# Design review: a minibinder against N-(5'-phosphoribosyl)anthranilate isomerase

The target is N-(5'-phosphoribosyl)anthranilate isomerase from Bacilli.

Target sequence: MVQVKICGLKHETAVRAAVDVGADFLGFVFAHSKRQVSVEQAKQLAQNVPSHVKKVGVFVNEELSSIQHAITEAGLDYVQLHGDESPAFCQQIGVPVIKAFQVISTEDVEQIGAYDCAYYLLDSPAGKYRGGNGETFDWTLTKQYDFLNKRVILAGGLRQDNVQEAIDEVQPTAVDVSSGVETDGEKDVEKIQAFINTVKKGE

Starting binder: SAEEAFKALAELYEAFKKSGSNYPPINLLLAMLVVEKLDAELEEEIKKSEKLRKMRDELKEILRERYKKAIEESQ

Computed backbone of the complex, before any changes:
């Protein structure tokens, strides 16, 4: 069963909607962005989240002590590191880590192998999950992905109208969405519900 | 197990040798990540077998070239 992460949550109504429809992870962004929350805001948003829904704090090149403070105060279950954080830094965090990597970069893919994290979040911009001529990957090869211990989270450009295609192409453990469930930069309850329902029913 | 890792490596090698398809960057990236894991699982076997080492090296080269091309075409 593919799991769902809703990221960039700033308001109680969106948190409640995501939980009620079956989100598996809730993302709170502490890095500088239009989705940024303070530790105090995240604590408020997290206090009524049931324990089976995992709370994820998202950071970019943040100091260890600041990350650890947020873990304690907001009750974070996971830390997502979306910057240039080293494998050694990941090991110092103290809770399970999601390490994010850009897919469109020509950066050295071999460096990903040096990380030993709970999840590897692959951020693929533009939402393109097919080959240039509509060609698809031979999915008989996806059995080999078991050597990743089913630790892949697919992100980047996901929406209700492309998420099933992305799941079929990649067979990730989880999918992550942020802007794809927003209207005018704000989380949209109906889009959150539609996204989660599409992922959970497509199984 | 080393047997499962060897089988997985051989299957990937044959699939990419047979296919000239232009796969999306994400699929090529995932294949490359699998190969990195298999390489670690087969470290001792690869040291002992020139044939296995050549197969691993050729697969890595195929994936790198296709990934580079796919990234360039997606821009």
């Amino acid at each position: 069963m593919v799991q769902v992460k809703i990221c960039g949550l700033k308001h109680e109504t969106a948190v409640r909607a995501a939980v009620d429809v079956g989100a598996d992870f809730l993302g709170f962004v502490f890095a500088h962005s239009k989705r940024q929350v303070s530790v105090e805001q995240a604590k408020q948003l997290a206090q009524n989240v049931p324990s089976h829904v995992k709370k994820v704090g998202v950071f970019v090149n943040e100091e260890l002590s600041s990350i650890q403070h947020a873990i304690t105060e907001a009750g974070l279950d996971y830390v997502q590191l979306h910057g240039d954080e080293s494998p050694a830094f990941c090991q110092q965090i103290g809770v399970p880590v999601i390490k994010a990597f850009q897919v469109i970069s020509t950066e050295d893919v071999e460096q990903i192998g040096a990380y030993d994290c709970a999840y590897y979040l692959l951020d693929s911009p533009a939402g393109k999950y097919r080959g240039g001529n509509g060609e698809t990957f031979d999915w008989t090869l996806t059995k080999q992905y078991d050597f990743l211990n089913k630790r892949v989270i697919l992100a980047g450009g996901l929406r209700q109208d492309n998420v099933q295609e992305a799941i079929d192409e990649v067979q990730p453990t989880a999918v992550d969405v942020s802007s794809g469930v927003e209207t005018d930069g704000e989380k949209d309850v109906e889009k959150i519900q539609a996204f989660i329902n599409t992922v959970k029913k497509g199984e | 197990s080393a047997e499962e890792a060897f089988k997985a490596l051989a299957e990937l090698y044959e699939a990419f040798k047979k296919s000239g398809s232009n796969y999306p960057p994400i699929n090529l990236l995932l294949a490359m990540l699998v190969v990195e894991k298999l390489d670690a699982e087969l470290e001792e076997e690869i040291k002992k077998s020139e044939k296995l080492r050549k197969m691993r090296d050729e697969l890595k080269e195929i994936l790198r070239e296709r990934y580079k091309k796919a990234i360039e075409e997606s821009q």

All structures and binding changes here are computed predictions, not measurements.

## 1. Y23E

Y23E in the binder, compared with the starting design, produces looser predicted binding. The binder's loop residue Y23 rests against target T136 and F137, and with glutamate there the complex cannot be modelled reliably. A charged side chain is probably a poor substitute for a ring beside phenylalanine. The starting sequence remains the working design.

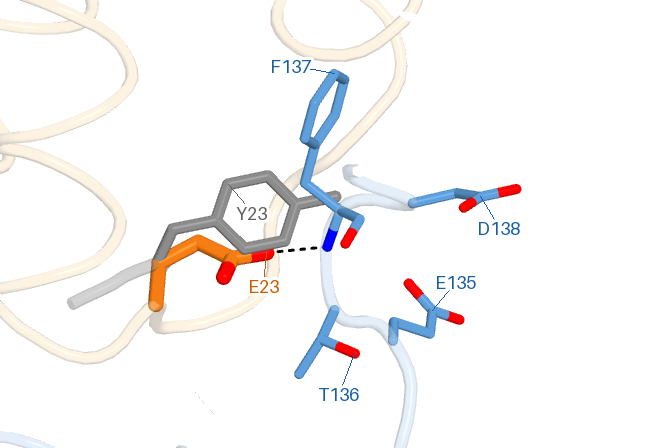
Y23E near target E135, T136, F137 and D138, with the old side chain gray, the new one orange and target residues blue. Only one of the repeated predictions is pictured each time, with dashes for its possible hydrogen bonds; the description keeps to bonds found in a majority of the models.

## 2. Y23E+V34Q+K37E

Y23E+V34Q+K37E: a far worse binder in prediction, with no dependable placement. In helix 2 of the working design, V34 touches target L148 and K37 lies against target F147. The loss exceeds that of Y23E alone, suggesting that one or both added mutations disturb this nonpolar packing. None is kept.

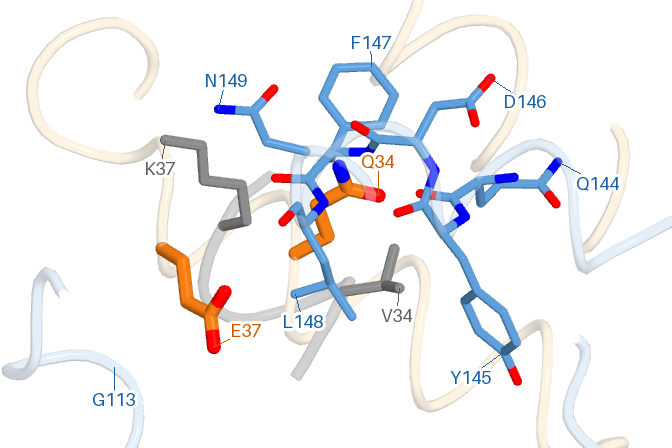
V34Q and K37E, overlaid on the earlier design's pose, near target Y145, F147 and L148.

## 3. S21G+Y23Q+V34K

The S21G+Y23Q+V34K variant is expected to lose much of its affinity for the target. Binder loop residue S21 only grazes target E135, whereas the other mutations replace the ring against target F137 and the valine against target L148. Lost hydrophobic packing is plausible, but the bound arrangement is uncertain and the effects cannot be separated. The candidate is dropped.

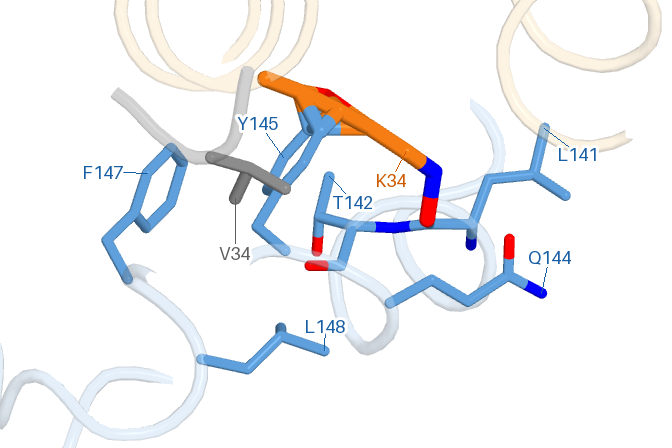
V34K near target Q144, Y145, F147 and L148.

## 4. E4W+K37Y+Y67S

In the E4W+K37Y+Y67S variant, the binder's modelled hold on the target is much weaker. Beforehand, E4 in binder helix 1 has no steady partner, K37 meets target F147, and Y67 in helix 3 touches target V109 and hydrogen-bonds to the backbone of target V103. Serine is probably too short to do the same, though no trustworthy complex emerges and any of the mutations could contribute. The working design stands.

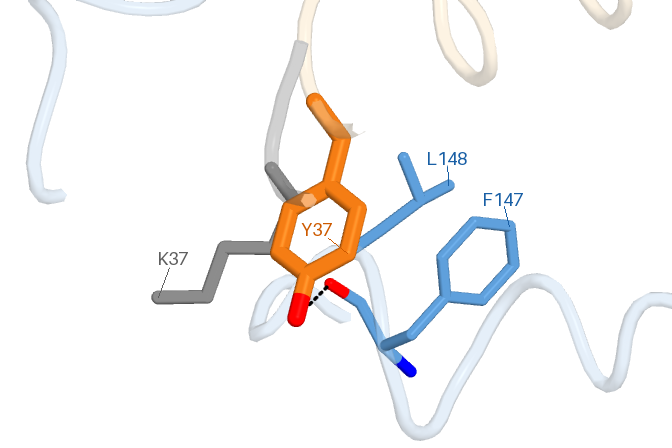
K37Y beside target F147 and L148.

## 5. I26V+L30F+K37L

I26V+L30F+K37L in the binder: likely a poorer binder than the working design, by prediction. In binder helix 2, I26 nestles among target V103, L122, L154 and V170, L30 shares target L122 and V170, and K37 meets target F147. All the replacements are nonpolar, yet the candidate finds no clear placement, so shape may matter as well as hydrophobicity. It is set aside.

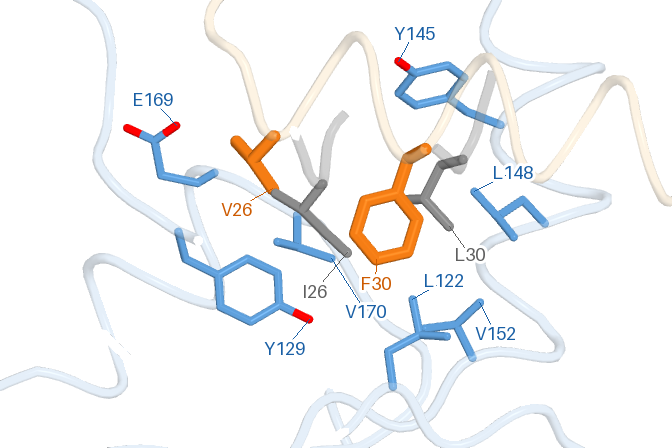
L30F and I26V near target L122, L148, V152 and V170.

## 6. N27V

N27V in the binder, compared with the working design, produces tighter predicted binding. N27 in binder helix 2 hydrogen-bonds to target E169. Valine gives up that bond and instead fits against target F137, W139 and E169. In the binder's loop, P24 gains target E169 and loses R130, while Y23 loses target T136.

Covering the aromatic rings with a compact nonpolar group is apparently worth more than a hydrogen bond that water could also supply. N27V is carried forward.

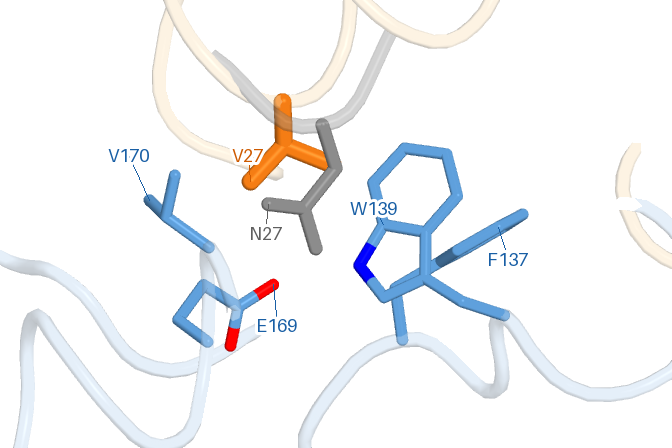
N27V among target F137, W139, E169 and V170.

## 7. L12Q+I26Q+Q75M

L12Q+I26Q+Q75M: a much worse binder as computed, with no settled binding mode. In the working design, L12 of helix 1 covers target F137 and T142, I26 contacts target L122, S124 and V170, and terminal Q75 merely brushes target I104. Putting polar amides into two largely nonpolar sites is the likeliest cost, although neither is tested alone. The mutations are discarded.

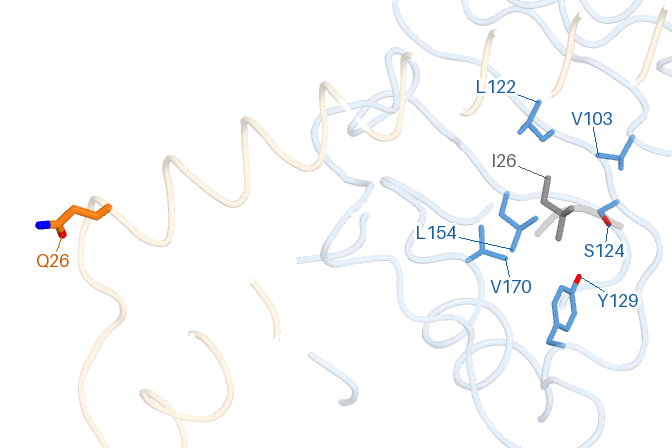
I26Q, overlaid on the earlier design's pose, near target V103, L122, L154 and V170.

## 8. N22Q+P24F+E41T

The N22Q+P24F+E41T variant is predicted to lose affinity. In the binder's loop, Q22 turns a glancing contact into a backbone hydrogen bond with target G132, and F24 adds target R130 and E165 to proline's partners, Y129 and E169. Binder Y67 also gains hydrogen bonds.

However, T41 in helix 2 hardly reaches target Y145, which the glutamate rested on, and binder V27 loses target F137. These losses may outweigh the gains, but the contacts do not settle it. The working design is unchanged.

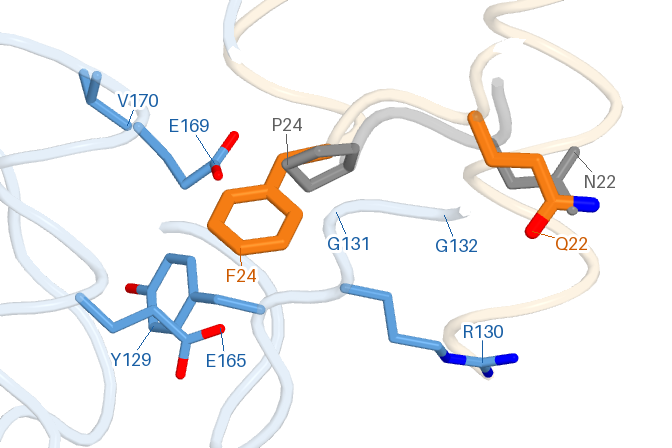
P24F and N22Q near target Y129, R130, G132, E165 and E169.

## 9. A5I+Y23F+P24E

In the A5I+Y23F+P24E variant, the binder's predicted hold is weaker. A5I in helix 1 loses packing and a backbone hydrogen bond with target Y145, though binder E4 picks up a similar bond. Binder F23 keeps target F137, while E24 gains a backbone hydrogen bond to target E169 but brings a like charge close to it. Binder V27 also loses target F137 and W139. Repulsion and lost packing could both contribute, and the candidate is not kept.

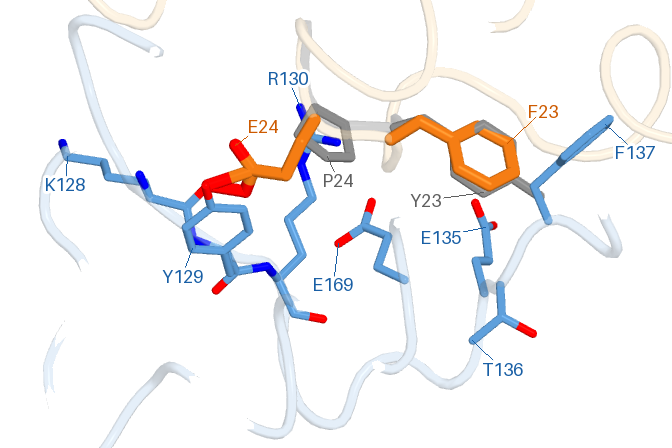
P24E and Y23F near target K128, Y129, T136, F137 and E169.

## 10. A8E+N22D+E36R

A8E+N22D+E36R in the binder: likely a far better binder than the working design, as modelled. A8 in helix 1 touches target Y145, whereas the longer E8 lies along target T142 and K143, hydrogen-bonding to the threonine and to the lysine's backbone. In helix 2, E36R removes a negative charge near target E110 and adds a hydrogen bond to the backbone of target G113. Binder position 22 stays peripheral.

Elsewhere, binder E4 forms a salt bridge with target K143 and binder L12 reaches target L141, while some contacts with target Y145 and E169 lapse. Better polar pairing and relieved repulsion probably explain the gain, but no single mutation can be credited. All three join the working design.

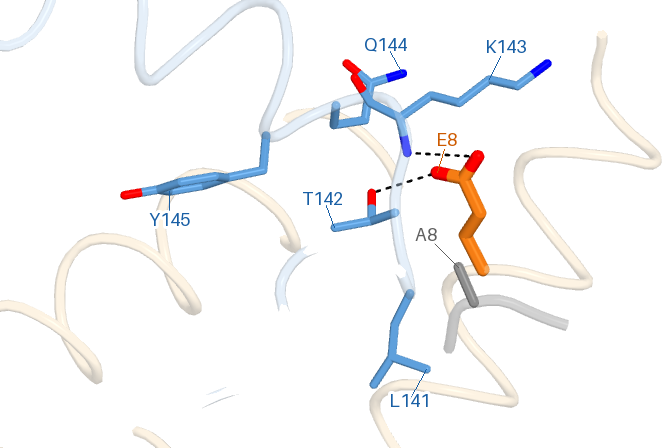
A8E beside target L141, T142, K143, Q144 and Y145.

## 11. F16W

F16W in the binder, compared with the working design, produces far looser predicted binding. F16 in helix 1 leans on target F137, as do binder L12, Y23 and V27. The larger indole may not fit this crowded cluster, though there is no reliable complex to confirm a clash. F16 stays.

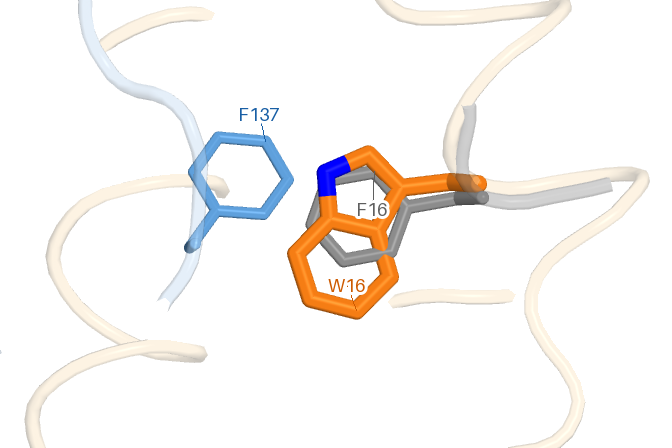
F16W, overlaid on the earlier design's pose, beside target F137.

## 12. Y67T

Y67T: a far worse binder in prediction, without a convincing bound arrangement. In the working design, Y67 spreads across target V103, S105 and T106 and hydrogen-bonds to target D108. Threonine keeps a hydroxyl but presumably lacks the reach and surface of the ring. Tyrosine is retained.

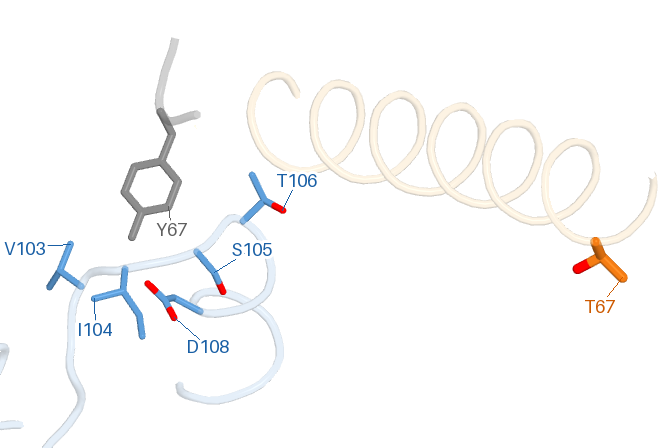
Y67T, overlaid on the earlier design's pose, near target V103, S105, T106 and D108.

## 13. E11M+V34S+Y67F

The E11M+V34S+Y67F variant is expected to lose affinity. In binder helix 1, M11 settles on target L141, which E11 only skims, but binder L12 loses that contact. V34S keeps target Q144 while giving up T142 and Y145. Binder F67 preserves the ring packing but has no hydroxyl for target D108. Any of these losses could matter, and the candidate is dropped.

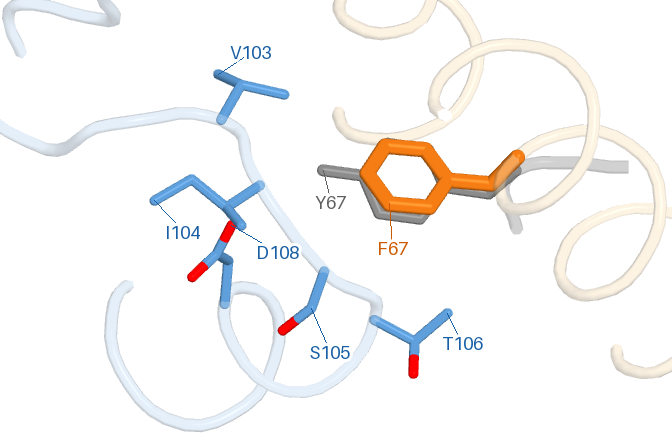
Y67F near target V103, I104, S105, T106 and D108.

## 14. V34L

In the V34L variant, the binder's computed hold on the target is weaker. Leucine keeps valine's contacts with target T142, Q144 and Y145 and adds W139 and L148. Despite further gains elsewhere, binder L12 loses target L141, binder L29 loses target D108, and binder Y67 trades its bond to D108 for one to the target V103 backbone. The extra bulk may shift the binder out of a better overall fit. V34 stays.

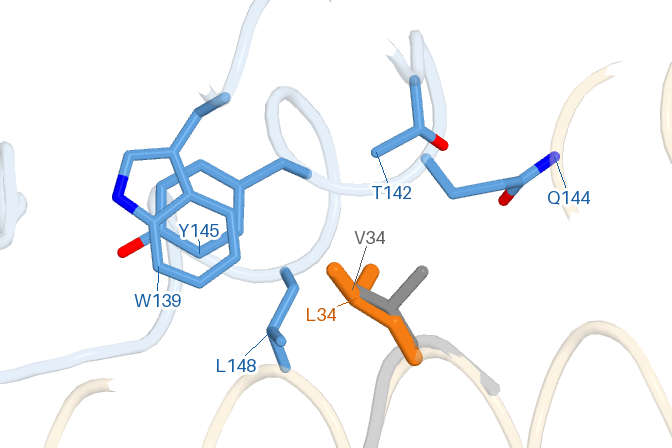
V34L among target W139, T142, Q144, Y145 and L148.

## 15. P24W

P24W in the binder: likely a far poorer binder than the working design, by prediction. P24 sits against target Y129, just before binder helix 2, and the tryptophan variant cannot be placed with confidence. Proline may hold the loop in shape, consistent with the poorer candidates containing P24F and P24E. It is retained.

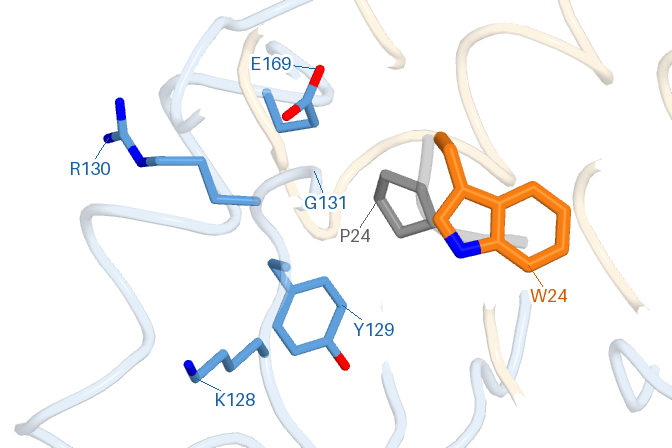
P24W, overlaid on the earlier design's pose, near target Y129, R130 and E169.

## The resulting design and what the target wants

The best design is candidate 10, carrying A8E+N22D+N27V+E36R. It is predicted to bind far better than the start, with a confidently modelled interface.

Final binder: SAEEAFKELAELYEAFKKSGSDYPPIVLLLAMLVVRKLDAELEEEIKKSEKLRKMRDELKEILRERYKKAIEESQ

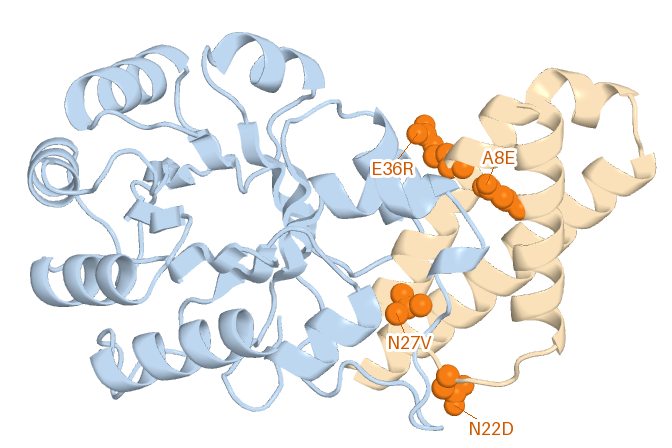
The final complex, with the target pale blue, the binder pale orange and side chains that differ from the start as orange spheres.

The predictions favor a closely fitted nonpolar face on binder helix 2: I26 against target L122, L154 and V170, L29 and L33 against target V109 and I112, and V27 and L30 against target W139. Valine is preferred to asparagine at binder position 27 and to leucine at 34. Around target F137, they favor keeping binder L12, F16 and Y23, with proline at 24. On helix 3, Y67 supplies both a broad ring and a hydroxyl for target D108.

At the edges, the favored design pairs binder E4 and E8 with target T142 and K143, and puts arginine at binder positions 36 and 64, near target G113 and E110. The support for E8, D22 and R36 applies only to the set.

The predictions argue against glutamate at binder position 23, tryptophan at 16 or 24, a short side chain at 67 and, from combined mutations only, polar residues at 12, 26 or 34. Added contacts alone do not ensure better predicted binding when existing ones are displaced.